The target is the type I-E CRISPR-associated protein Cse2/CasB from Stomatobaculum longum: MEERKKIAKLRSFVHEKLYALQHQTDDAKVKAELAKLRRGIGKRPGEVPELWGYILDGFPVELYGWGNGPSEAEWAIYTTMTLFSLHQQGRDIREEFMFRDTDYKQKQYYGIGSAVGRLVLLNPENIDAIRHRFYVAATAIDMKELSWHLRGIIQQLRRESIPLDYASLVDDLYCYQYPDKIPDIRLSWGQDFYRIIESKDDKRGGKQ

The starting design is a 75-residue minibinder: SEEEKEEELLDLLQEAKDMAEFFQSLKDNGNLRKDVAEFMILHAEENMQWLRENGFGEYAGLFQKVKEEIEKAMQ

A model of the two together, with the target as the first chain:
Amino acid sequence: MEERKKIAKLRSFVHEKLYALQHQTDDAKVKAELAKLRRGIGKRPGEVPELWGYILDGFPVELYGWGNGPSEAEWAIYTTMTLFSLHQQGRDIREEFMFRDTDYKQKQYYGIGSAVGRLVLLNPENIDAIRHRFYVAATAIDMKELSWHLRGIIQQLRRESIPLDYASLVDDLYCYQYPDKIPDIRLSWGQDFYRIIESKDDKRGGKQ
Amino acid sequence: SEEEKEEELLDLLQEAKDMAEFFQSLKDNGNLRKDVAEFMILHAEENMQWLRENGFGEYAGLFQKVKEEIEKAMQ
């Protein structure tokens, strides 16, 4: 019960922050803010004061860490926001928004497994290498290793203009910090991946 | 554009530092696995190639150094 509330708040926070960037009319400001976020990749939440606005501004205080480091929620938001900035680099945020919500009614899936599946569809000769990299990411031993693998995967998604559901990602990253939830995340990522590569219907996933 | 290339250069300079720190963390924790090391090496090679192709070859040595440290650890 409380866990569902935390996840809903994390998803809402991601929506609010990313759409605020997309709707900002000052393009130079957007580029500057994305550049700041990219320089934060791999750092500890809170370590870089210039980024407090993407972790703490409007972030529910009940989700804060308690004196022994950032909370799981703070790690999830920080990692999500910094990885988004990498994904969006060099692309117009209004014409090529790299965040896209999954639409279950229309069967439009944009979670990380689905995005990697699209990478395979665009590069079918590389399926073994792409799948193995994704397998290694899905078996990461902690958030630090997972974040590193996602950095590399997201650079590949950027090069192919494949969007990603960052609301689903923050959910996955939050849950990945709880060992008893990891098997369900792995299953979900695998299901999404194979759903895409078996589907043949999902050629439109790179557009926005 | 040249401005986008310069932004990418700055990102790659930071990434080389991050890669070295991540590698050291894996070693310190006993978590350096063969497949992780291999993907880190490939990632470094991709970045060196980009730097050379875009007129920034003088910076490729940062990734070469980290790659060589990873290779030595894997024997």
């Amino acid at each position: 019960m409380e866990e569902r509330k935390k996840i809903a708040k994390l998803r809402s926070f991601v929506h609010e922050k990313l759409y605020a960037l997309q709707h900002q009319t000052d393009d130079a400001k957007v580029k500057a803010e994305l550049a700041k976020l990219r320089r934060g990749i791999g750092k500890r939440p809170g370590e870089v004061p210039e980024l407090w606005g993407y972790i703490l501004d409007g972030f529910p205080v009940e989700l804060y860490g308690w004196g022994n480091g950032p909370s799981e929620a703070e790690w999830a938001i920080y990692t999500t926001m910094t990885l988004f900035s990498l994904h969006q680099q060099g692309r117009d945020i209004r014409e090529e928004f790299m965040f896209r919500d999954t639409d279950y009614k229309q069967k439009q899936y944009y979670g990380i497994g689905s995005a990697v599946g699209r990478l395979v569809l665009l590069n079918p000769e590389n399926i073994d290498a792409i799948r193995h990299r994704f397998y290694v990411a899905a078996t990461a031993i902690d958030m630090k290793e997972l974040s590193w693998h996602l950095r590399g995967i997201i650079q590949q998604l950027r090069r192919e203009s494949i969007p990603l559901d960052y609301a689903s990602l923050v959910d996955d990253l939050y849950c990945y910090q709880y060992p008893d939830k990891i098997p369900d995340i792995r299953l979900s990522w695998g299901q999404d991946f194979y759903r895409i590569i078996e589907s043949k219907d999902d050629k439109r996933g790179g557009k926005q | 554009s040249e401005e986008e290339k310069e932004e990418e250069l700055l990102d790659l300079l930071q990434e080389a530092k991050d890669m070295a720190e991540f590698f050291q963390s894996l070693k310190d924790n006993g978590n350096l696995r063969k497949d992780v090391a291999e993907f880190m090496i490939l990632h470094a090679e991709e970045n060196m190639q980009w730097l050379r192709e875009n007129g920034f070859g003088e910076y490729a040595g940062l990734f070469q150094k980290v790659k060589e440290e990873i290779e030595k650890a894997m024997q």

The target's site is mostly helical and rich in arginine, including R38, R39, R133, R151 and R158. Among these charges lie V136, W148, E145 and Q155, with loop residues such as Q89 and G90 nearby. All structures and binding effects here are computed, not measured, and may be mistaken.

## Step 1

What happens with Q14→F in the binder's first helix and L42→V in its second?

Result: The pair is predicted to improve binding and becomes the running best. Q14 only grazes target R39 and K43, whereas F14 rests against R39. Neither residue at 42 keeps a steady target contact. A ring lying along arginine is a plausible gain, but neither change is tested alone.

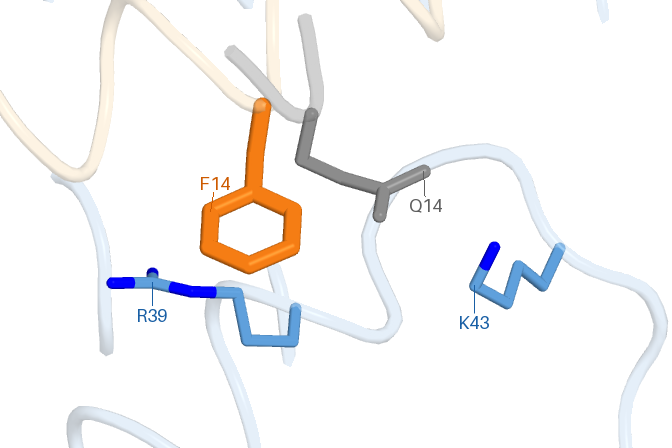
Q14→F near target R39 and K43, with the old side chain gray, the new one orange and target residues blue. The close-ups each come from a single predicted structure, whose polar contacts are dashed; only those that persist from model to model count as bonds in the text.

## Step 2

How do E15→Y in the first helix and F39→E in the second fare?

Result: Predicted binding is about the same, so neither is kept. Y15 lies against target W148 and R151, giving up E15's hydrogen bond to Q155. E39 keeps the contacts with target H132, R133 and V136 and adds a salt bridge to R133, while binder E7 loses its bridges. Gains and losses may cancel.

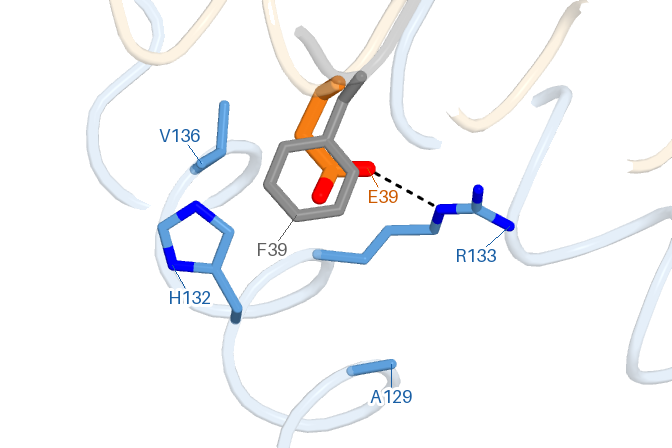
F39→E near target H132, R133 and V136.

## Step 3

What does D35→K, in the second helix, do?

Result: It is strongly disfavored by the calculation and dropped. D35 sits against target V136, but with lysine the model cannot place the binder reliably. A longer, positive side chain may suit this arginine-rich surface poorly, though no contacts are available to show it.

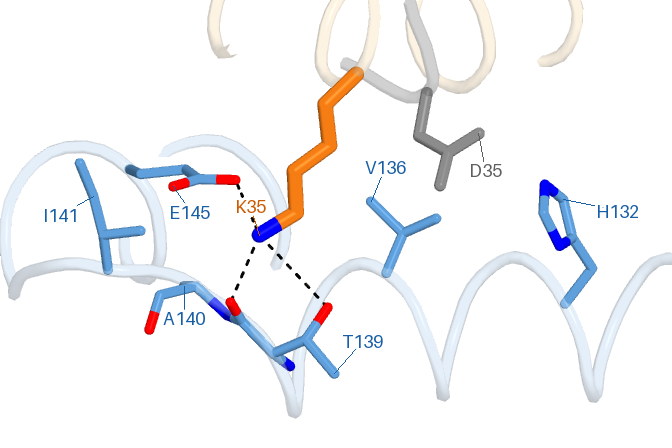
D35→K near target V136, T139 and E145.

## Step 4

What follows from F22→I in the first helix?

Result: The change is predicted to destabilize the complex greatly and is discarded. F22 spans target K144, E145 and W148. Isoleucine misses E145, and binder R33 loses its salt bridge to that residue. The broad ring probably covers this patch better than a short, branched chain.

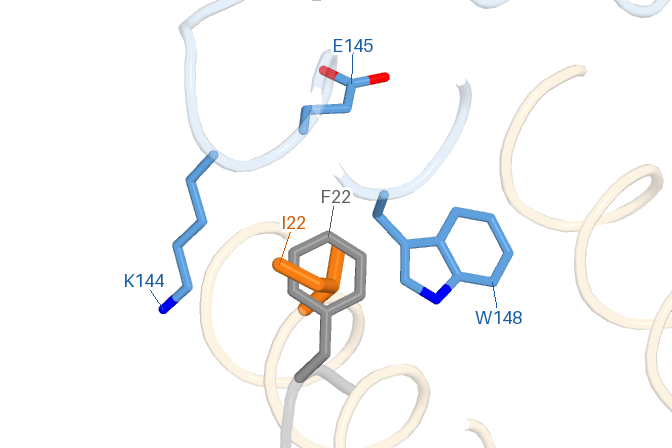
F22→I near target K144, E145 and W148.

## Step 5

How does M19→K, in the first helix, compare?

Result: It is predicted to impair binding severely, and methionine stays. Both side chains touch target W148, but with lysine, binder H43 loses contact with W148 and R151. A charge on this hydrophobic patch may be costly and unsettle its neighbors.

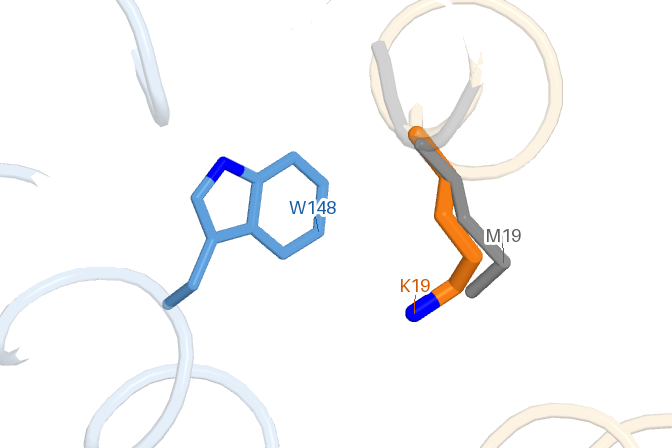
M19→K near target W148.

## Step 6

What is the effect of F14→Y in the first helix?

Result: The calculation shows no clear preference, so F14 remains. Either ring leans on target R39, and the added hydroxyl finds no new partner.

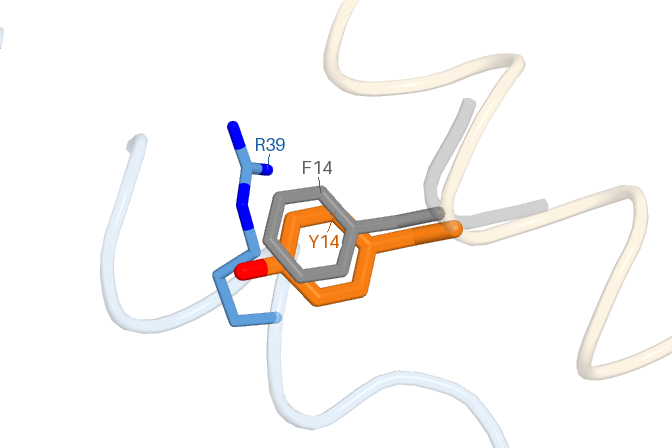
F14→Y near target R39.

## Step 7

What about E4→D, near the start of the first helix?

Result: This change is favored by the calculation and joins the running best. D4 retains E4's contact with target G90 and adds a backbone-mediated hydrogen bond with Q89. The shorter acid may nestle closer to this loop.

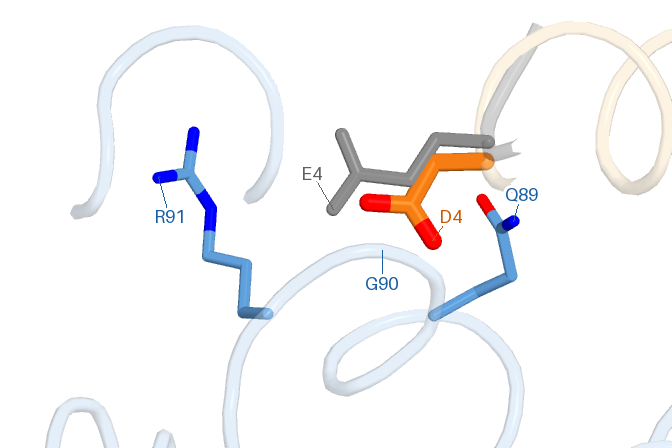
E4→D near target Q89, G90 and R91.

## Step 8

How does the complex respond to E15→R in the first helix?

Result: Arginine is predicted to destabilize it sharply and is not kept. E15 makes a salt bridge with target R151 and a hydrogen bond with Q155. R15 loses both while still touching R151, where like charges probably repel. Binder D4 also loses its loop contacts.

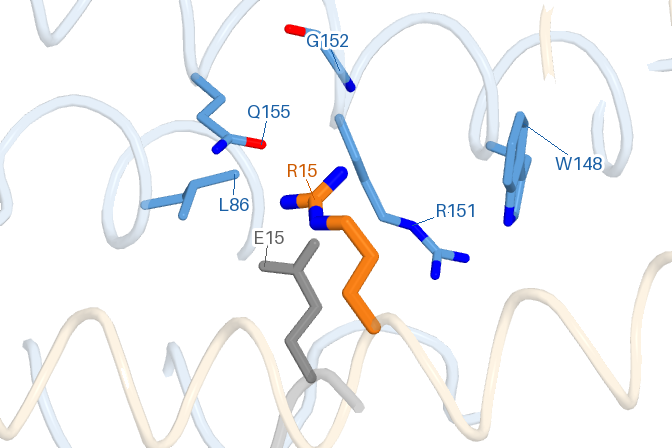
E15→R near target W148, R151 and Q155.

## Step 9

What comes of E7→H with D18→Y, both in the first helix?

Result: Together they are heavily disfavored by the calculation, and the running best stands. H7 scarcely reaches target R38, which E7 bridges. Y18 contacts target I41, G42, W148 and R151 but gives up D18's salt bridge to R151. The added packing apparently cannot replace the charge pairs, though the blame cannot be divided.

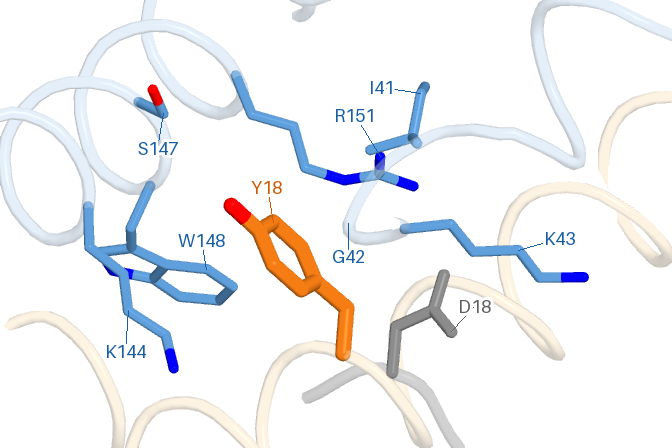
D18→Y near target I41, G42, W148 and R151.

## Step 10

What does L12→M in the first helix bring?

Result: Predicted stability is essentially unchanged, and L12 stays. Leucine only brushes target Q155, and methionine brushes Q155 and R159, suggesting a peripheral position.

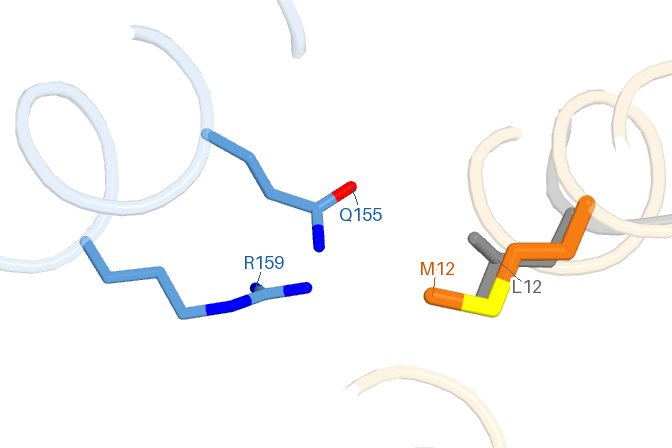
L12→M near target Q155 and R159.

## Step 11

How does D11→E fare in the first helix?

Result: It is predicted to impair binding greatly and is set aside. D11 forms salt bridges with target R38 and R39, while E11 holds only R38. The charge is the same, so the extra length may fit poorly, though the contacts only partly explain so large an effect.

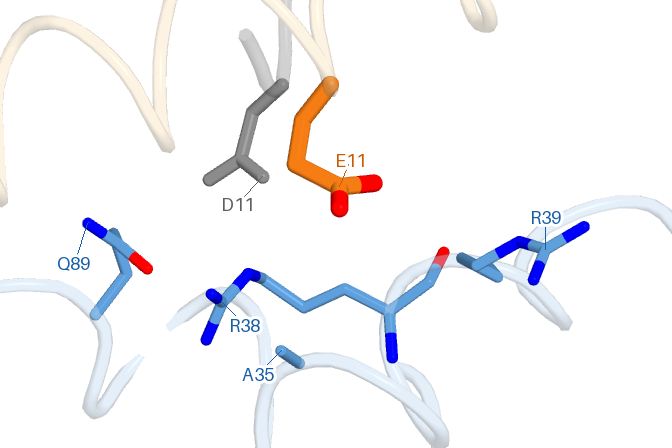
D11→E near target R38 and R39.

## Step 12

What happens with F39→Q in the second helix?

Result: Glutamine is predicted to stabilize the complex and enters the running best. It stays against target R133 and V136 but loses the ring's contact with H132. A polar side chain may be more comfortable beside R133, but the contacts alone do not account for the gain.

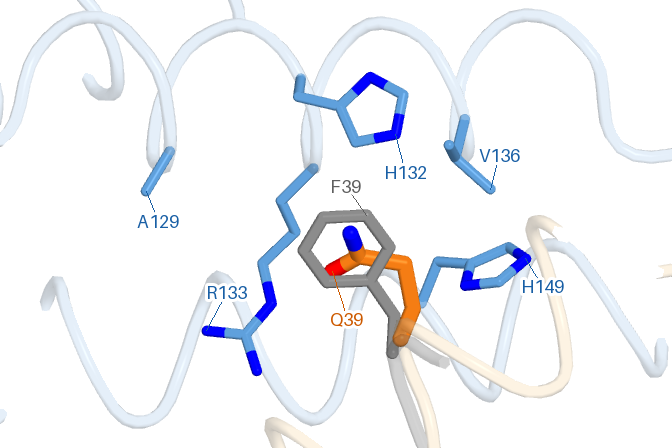
F39→Q near target H132, R133 and V136.

## Step 13

What do D11→H in the first helix and R33→K in the binder's loop do together?

Result: The pair is predicted to impair binding and is dropped. H11 touches target L86 instead of bridging to R38. K33 trades the salt bridge with target E145 for a hydrogen bond to T139's backbone. Binder E8 and E15 lose bridges too, suggesting a wider loss of charge pairing.

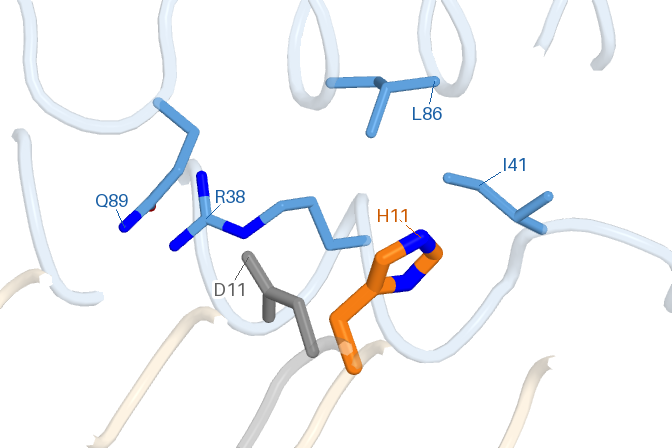
D11→H near target R38 and L86.

## Step 14

How do D11→S and D18→N, both in the first helix, compare?

Result: They are predicted to destabilize the complex substantially, so both aspartates stay. The salt bridges to target R38 and R151 give way to hydrogen bonds, from S11 to target Q89 and from N18 to the backbone of target I41. Neutral groups seem poor substitutes here, although neither change is isolated.

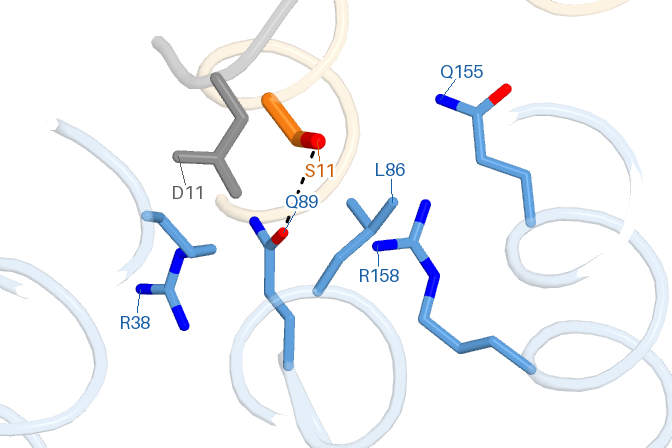
D11→S near target R38 and Q89.

## Step 15

What follows from E15→Q in the first helix with R33→T in the loop?

Result: This combination is strongly disfavored by the calculation and is not carried forward. Q15 still touches target Q155 but loses the hydrogen bond to it and the salt bridge to R151. T33 has no lasting contact, forfeiting the bridge to target E145. Either loss could contribute.

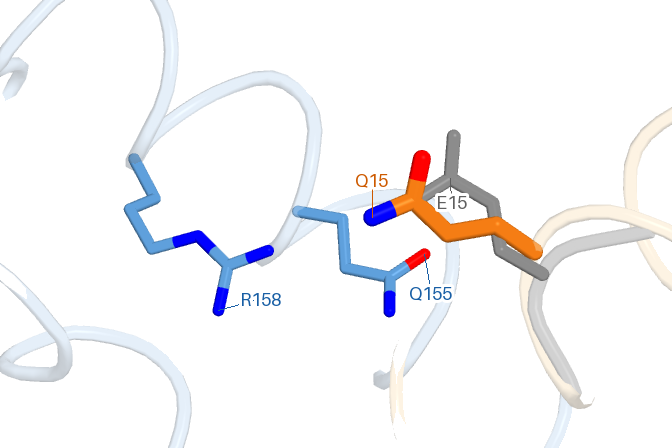
E15→Q near target Q155 and R158, with the old binder laid onto the new pose.

## The overall best

The best design carries E4→D, Q14→F, F39→Q and L42→V. It is predicted to bind far better than the start, with a confidently modelled interface.

Its sequence is: SEEDKEEELLDLLFEAKDMAEFFQSLKDNGNLRKDVAEQMIVHAEENMQWLRENGFGEYAGLFQKVKEEIEKAMQ

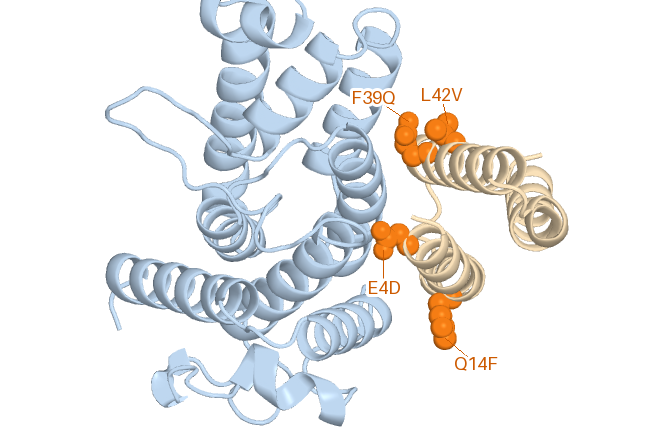
The final complex, with the target pale blue, the binder pale orange and side chains that differ from the start as orange spheres.

## What the target wants

The predictions favor an acidic first helix: binder E7 and D11 meet target R38, E8 meets R158 and R159, and E15 and D18 meet R151. Aspartate is preferred to glutamate at binder positions 4 and 11. Tyrosine at 15 is tolerated alongside F39→E, so packing may sometimes stand in for charge.

They also favor binder M19 and F22 over target W148, and glutamine over phenylalanine at 39, beside target R133 and V136. Binder H43 reaches target W148, R151 and Q155, and binder R33 pairs with target E145. Either tested ring suits position 14, and leucine or methionine suits 12.

The calculations argue against positive side chains at binder positions 15, 19 and 35, isoleucine at 22, and paired changes that remove several salt bridges at once.